Biochemist: The target is a flavin reductase like domain-containing protein from the Terrabacteria group.

Target sequence: MSSISSKDYQSSQLVHHEVFRNVISHFTSGVSIITVRENDIDYGLTASAVCSVSLEPPMLLVCANKNTGTRHAISKAGSFTVNILGENQGELALQFARSNTEKFNDVEKIYGELGNPVLNNSLAQLECRVVEEVMGGTHSVFLAQVQNAHASEGDPLVYFKGKFGQFKQS

Starting minibinder: SIEGLSPEDRKLLGDVLYVDPEFMLDAYSKIIEKMKERLRKTSSEKEKEWLTKVIKIFKKAYDEFEAGYREMLAKFGN

Modelled complex:
Amino acid sequence: MSSISSKDYQSSQLVHHEVFRNVISHFTSGVSIITVRENDIDYGLTASAVCSVSLEPPMLLVCANKNTGTRHAISKAGSFTVNILGENQGELALQFARSNTEKFNDVEKIYGELGNPVLNNSLAQLECRVVEEVMGGTHSVFLAQVQNAHASEGDPLVYFKGKFGQFKQS
Amino acid sequence: SIEGLSPEDRKLLGDVLYVDPEFMLDAYSKIIEKMKERLRKTSSEKEKEWLTKVIKIFKKAYDEFEAGYREMLAKFGN
Repeated sequence: MSSISSKDYQSSQLVHHEVFRNVISHFTSGVSIITVRENDIDYGLTASAVCSVSLEPPMLLVCANKNTGTRHAISKAGSFTVNILGENQGELALQFARSNTEKFNDVEKIYGELGNPVLNNSLAQLECRVVEEVMGGTHSVFLAQVQNAHASEGDPLVYFKGKFGQFKQS
Repeated sequence: SIEGLSPEDRKLLGDVLYVDPEFMLDAYSKIIEKMKERLRKTSSEKEKEWLTKVIKIFKKAYDEFEAGYREMLAKFGN
């Protein structure tokens, strides 16, 4: 079994609210993987960091390229997971950014309460219900309410000016 | 930190991570309007309270985003 069991994941969401809030508040150029299961198929894509809209109620925005299977799957499922990547997960970000069909090869995952993949080795995981979807341009924007959250210790993966990096205080 | 992505990987990540500011402004407006429509239709006092709070938060987020974007345009694109 992977690093975070389903039981441990559920029980830790309340304990880690302050850590999660702190990670979310450092959303500058962070990198996430959006995951969803629809019709027994797992989908995922690399996306920019979520935009935190509200802490109470916990709301966020996610942008997904509208011409992807993942965006379609989110629309049909009405839910998804945001998996915030840690500083050492640049290869995972590339893996989910590529259009080939083997995105989940050798990827540790569990399935959360909403039935979607949760990348339990990522820095933070937020299970979300879609409130609204707006389509336009090249992306859809999903407004979502966060149902469950878990965060680990660590620094987020940052993408800035064509390079992976990390946010450093000083 | 990771350095030296290939040109192909750099283009790929740039494409998937880019979000158009004009699209974001339009998306905020459409989300606010959809929530206002739900507010008008609902008979649930619990939902009315929730929507009223979220609409207010989104209007503030819109204003802050718009101000930042317009400041950027004035600096670089007029």

All structures and binding outcomes here are predictions, not measurements. What does mutating binder Trp50 to Phe, in helix 3, do?

Structural biologist: Predicted binding is about the same, so Trp50 stays. The smaller ring keeps target Pro57 and Met59 and adds Val131 and Gln145, to no apparent benefit.

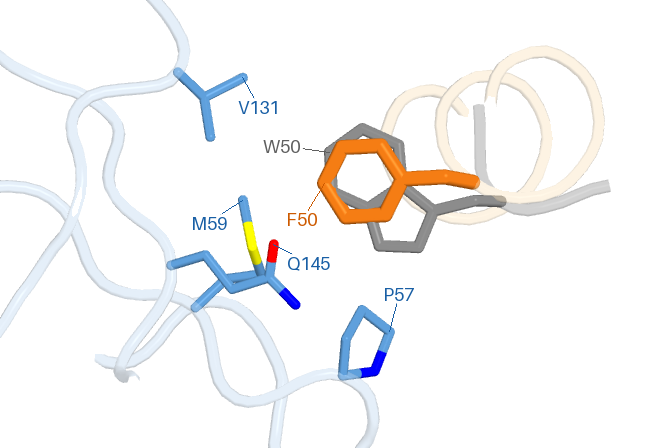
Binder Trp50 to Phe near target Pro57, Met59, Val131 and Gln145, with the old side chain gray, the new one orange and target residues blue. Dashes in these pictures mark polar contacts in a single prediction; some don't hold up in repeat predictions, and the text doesn't count them.

Biochemist: And Lys30 to Leu, in helix 2?

Structural biologist: The variant comes out level in the prediction, leaving the baseline unchanged. Both side chains touch target Val134, so lysine's hydrocarbon stretch may already supply what leucine offers.

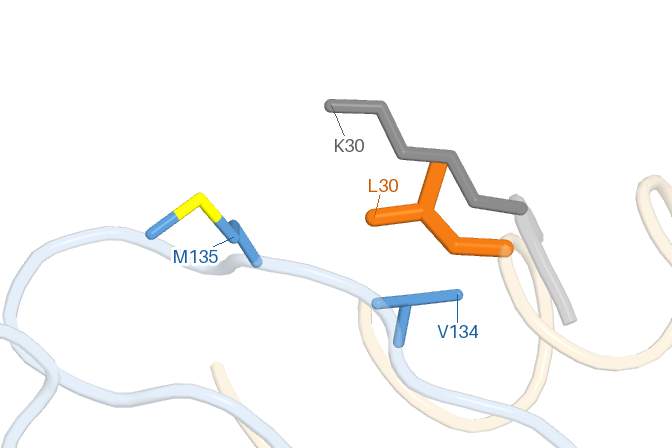
Binder Lys30 to Leu near target Val134 and Met135.

Biochemist: What about Phe23 to Glu, in the same helix?

Structural biologist: It comes out ahead in the prediction and becomes the baseline. Phenylalanine lies against target Gly136, His139, Ser140 and Val141. Glutamate instead meets target Gly137 and Thr138, hydrogen bonding to the threonine's side chain and backbone. That loop seems to suit a hydrogen bond acceptor better than a nonpolar ring.

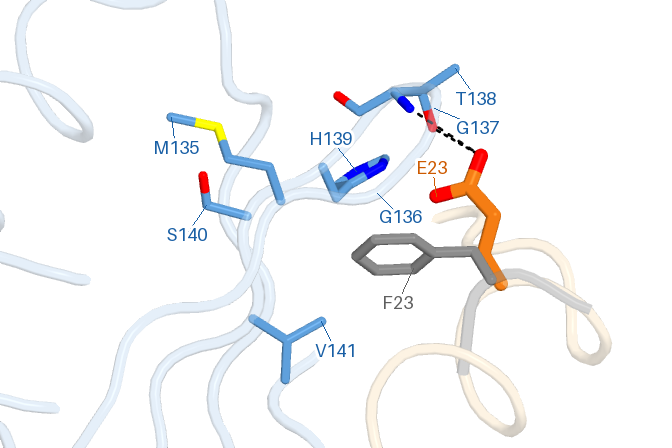
Binder Phe23 to Glu beside target Met135 through Val141.

Biochemist: How does Val19 to Ala fare, in the loop after helix 1?

Structural biologist: Predicted binding is far weaker, so valine stays. It touches target Cys63 and His139, which a lone methyl group may struggle to reach. The variant cannot be placed reliably on the target, so its contacts are unknown.

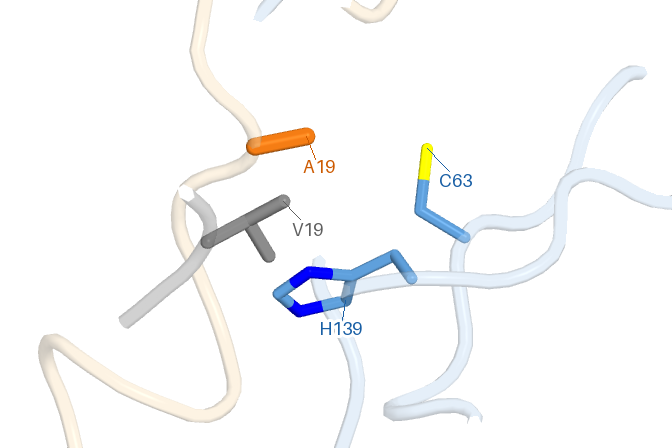
Binder Val19 to Ala with target Cys63 and His139.

Biochemist: What happens with Phe58 to Leu, in helix 3?

Structural biologist: Predicted binding is far stronger, and Leu58 joins Glu23 in the baseline. Phenylalanine touches target Val53, Leu61 and Leu143, while leucine keeps only Leu143. Binder Lys34 gains a salt bridge to target Glu132 and a hydrogen bond to the Glu133 backbone, though helix 1 loses some contacts. Less bulk may let helix 2 settle better, but the contacts hardly explain so large a gain.

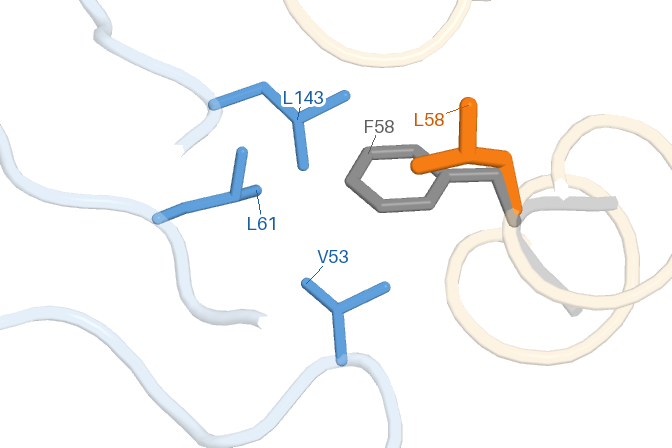
Binder Phe58 to Leu near target Val53, Leu61 and Leu143.

Biochemist: And Val16 to Trp, in helix 1?

Structural biologist: It falls behind in the prediction and is dropped. Valine sits against target Thr46 and Ala97; tryptophan trades Thr46 for Asn65 and Thr68, and the binder shifts. The indole is probably too bulky for the original fit.

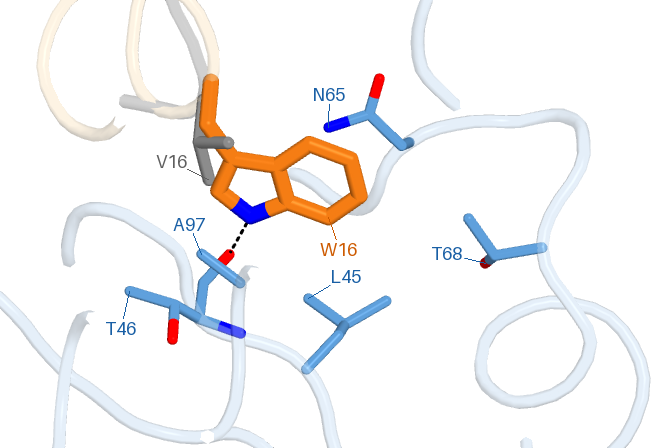
Binder Val16 to Trp near target Thr46, Asn65, Thr68 and Ala97.

Biochemist: What does Met72 to Ile do in helix 3?

Structural biologist: Predicted binding hardly changes, so Met72 remains. Isoleucine preserves the contact with target Phe164 and adds Phe167. Either nonpolar side chain seems adequate beside these rings.

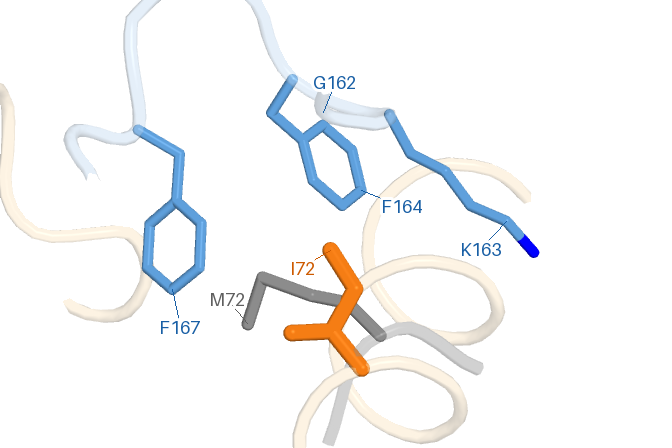
Binder Met72 to Ile near target Phe164 and Phe167.

Biochemist: How does Trp50 to Phe fare on the current baseline?

Structural biologist: Again the prediction is about even, and tryptophan stays. Here it rests on target Val131, whereas phenylalanine only grazes Pro57, Met59 and Gln145. Ring size seems to matter little.

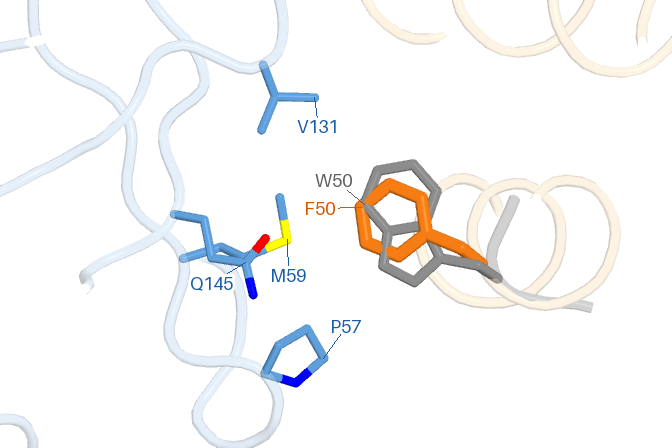
Binder Trp50 to Phe with target Pro57, Met59, Val131 and Gln145.

Biochemist: What about Leu13 to Pro, in helix 1?

Structural biologist: Predicted binding is weaker, so leucine is kept. It touches target Ala93 and Leu94, while proline just brushes Ala97. The binder moves, and its Asp9 loses a salt bridge to target Arg98. Proline lacks a backbone amide hydrogen and may distort the helix.

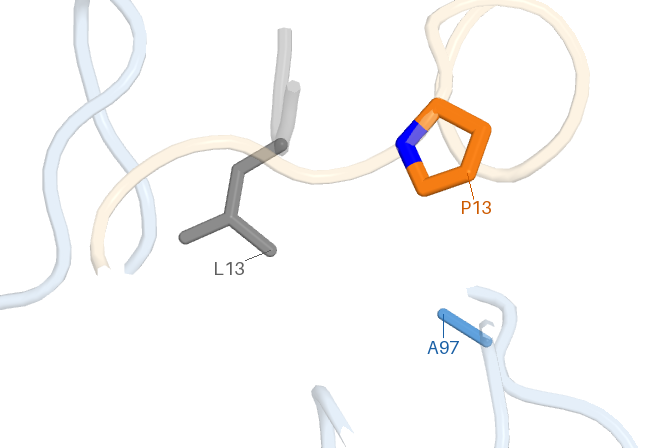
Binder Leu13 to Pro near target Ala97, with the old binder laid onto the new pose.

Biochemist: And Ala27 to Leu, in helix 2?

Structural biologist: The prediction is roughly a tie, and alanine stays. Leucine extends beyond alanine's partner, target Val141, to Val134, Met135 and Gly136. However, the binder shifts and its Lys34 loses the salt bridge to target Glu132, perhaps cancelling any gain.

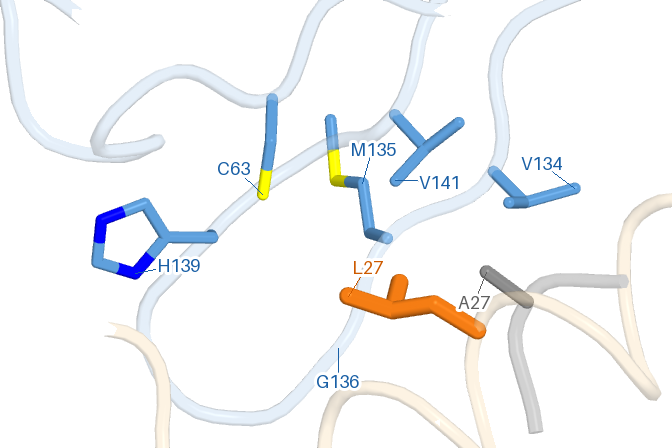
Binder Ala27 to Leu near target Val134, Met135, Gly136 and Val141.

Biochemist: What comes of Ile31 to His, one helical turn along?

Structural biologist: This variant comes out ahead in the prediction and is the new baseline. Histidine retains isoleucine's contacts with target Val134 and Leu143, adds Glu132 and Glu133, and hydrogen bonds to the Val141 backbone. Its ring plausibly suits these strands by combining packing with a polar bond. Elsewhere, the backbone of binder Gly14 regains a hydrogen bond to target Tyr159.

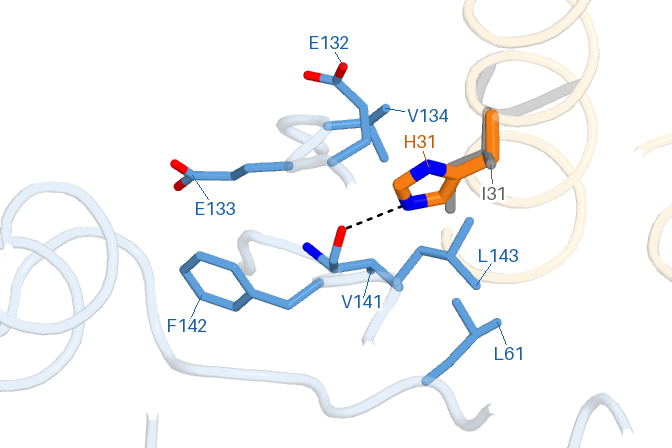
Binder Ile31 to His near target Glu132, Glu133, Val134, Val141 and Leu143.

Biochemist: Back at position 27, what about Ala27 to Phe?

Structural biologist: It lands far behind in the prediction and is discarded. The ring keeps target Val141 and adds Val134, Gly136 and His139, but binder helix 1 loses contacts with target Tyr159 and Phe160. Since leucine is tolerated on the earlier baseline, the site may have some room, though too little for a rigid ring.

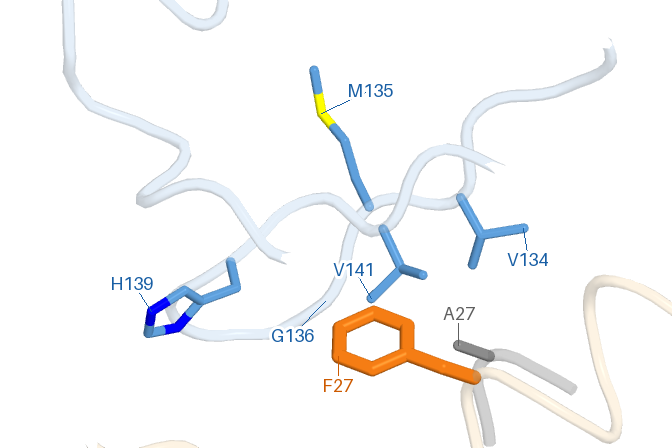
Binder Ala27 to Phe near target Val134, Gly136, His139 and Val141.

Biochemist: How about Leu17 to Ile, in helix 1?

Structural biologist: Predicted binding is much weaker, so Leu17 stays. Leucine nestles among target Val31, Ala47, Ser48, Tyr159 and Phe160, its backbone hydrogen bonding to Ser48. Isoleucine picks up target Thr46 but loses Val31, Phe160 and that bond. Branching nearer the backbone probably fits this pocket poorly.

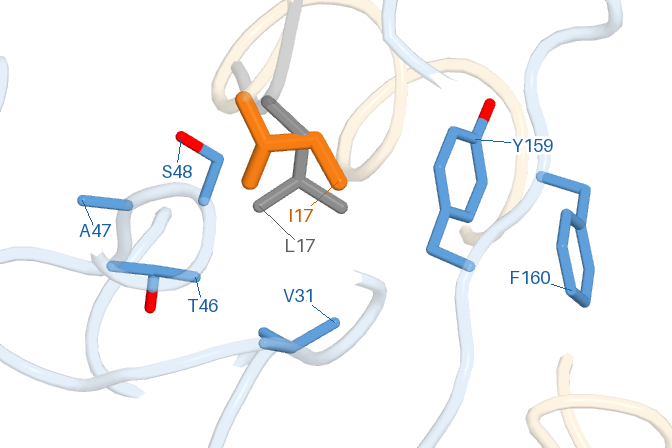
Binder Leu17 to Ile among target Val31, Thr46, Ala47, Ser48, Tyr159 and Phe160.

Biochemist: And Phe65 to Met, in helix 3?

Structural biologist: The prediction puts it behind, and the baseline holds. Phenylalanine touches target Phe164 and Phe167, while methionine keeps only Phe164. A flexible chain seems a poor substitute in this aromatic cluster.

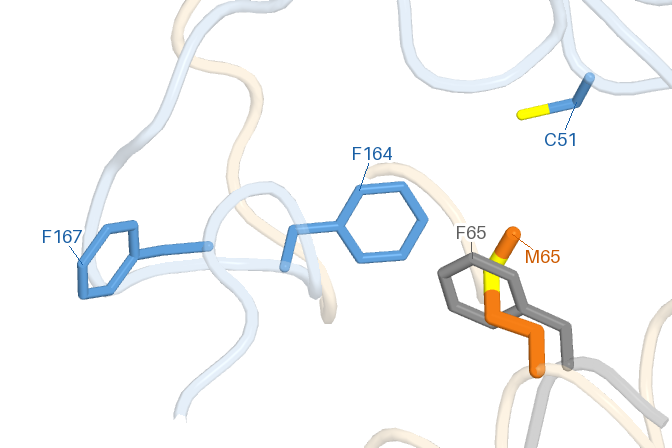
Binder Phe65 to Met near target Phe164 and Phe167.

Biochemist: What does Leu12 to Phe do in helix 1?

Structural biologist: It weakens predicted binding greatly and is not kept. The ring retains target Ala97 and adds Arg98, but the binder shifts, and its N-terminus loses contact with target Glu87, Leu157 and Tyr159. The extra bulk may lever that end away.

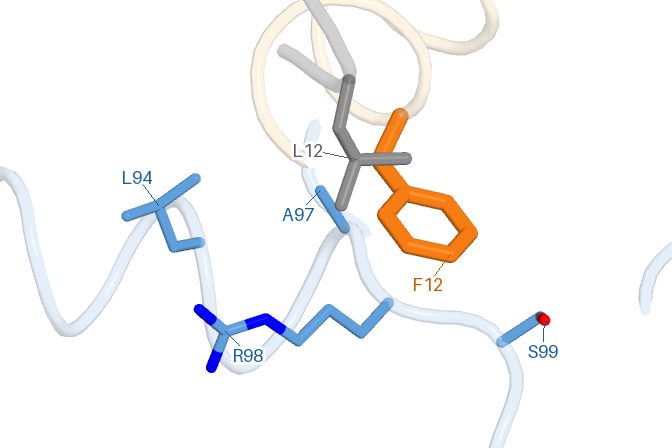
Binder Leu12 to Phe near target Ala97 and Arg98.

Biochemist: Which design is best overall?

Structural biologist: The one combining Phe23 to Glu, Phe58 to Leu and Ile31 to His. Its predicted binding is far stronger than the starting design's, and its interface is modelled with confidence.

Final sequence: SIEGLSPEDRKLLGDVLYVDPEEMLDAYSKHIEKMKERLRKTSSEKEKEWLTKVIKILKKAYDEFEAGYREMLAKFGN

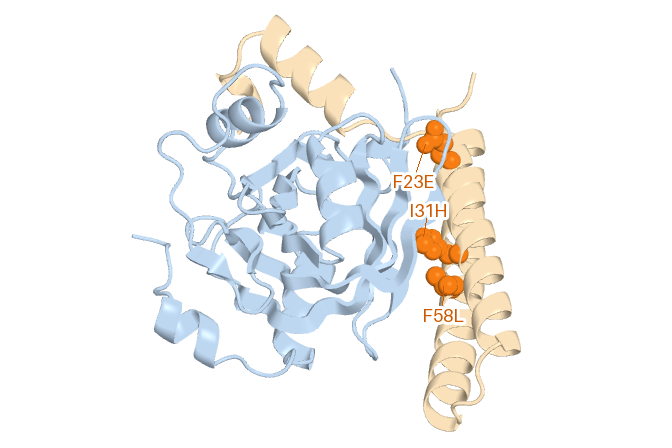
The final complex, with the target pale blue, the binder pale orange and binder Glu23, His31 and Leu58 as orange spheres.

Biochemist: So what does this target want from a binder?

Structural biologist: The predictions favor closely fitted aliphatic side chains in and just after binder helix 1: Leu12, Leu13 and Val16 around target Leu94 and Ala97, Leu17 in the pocket by target Tyr159 and Phe160, and Val19 against target Cys63. In helix 2, they favor hydrogen bonding groups, with Glu23 at the target's Thr138 loop and His31 at its Val141 backbone. In helix 3, they prefer leucine to phenylalanine at 58, and an aromatic ring at 65 beside target Phe164 and Phe167.

Binder positions 30, 50 and 72 tolerate the mutations tried. The predictions argue against large rings at 12, 16 and 27, proline at 13, isoleucine's early branch at 17, and trimming 19 to alanine.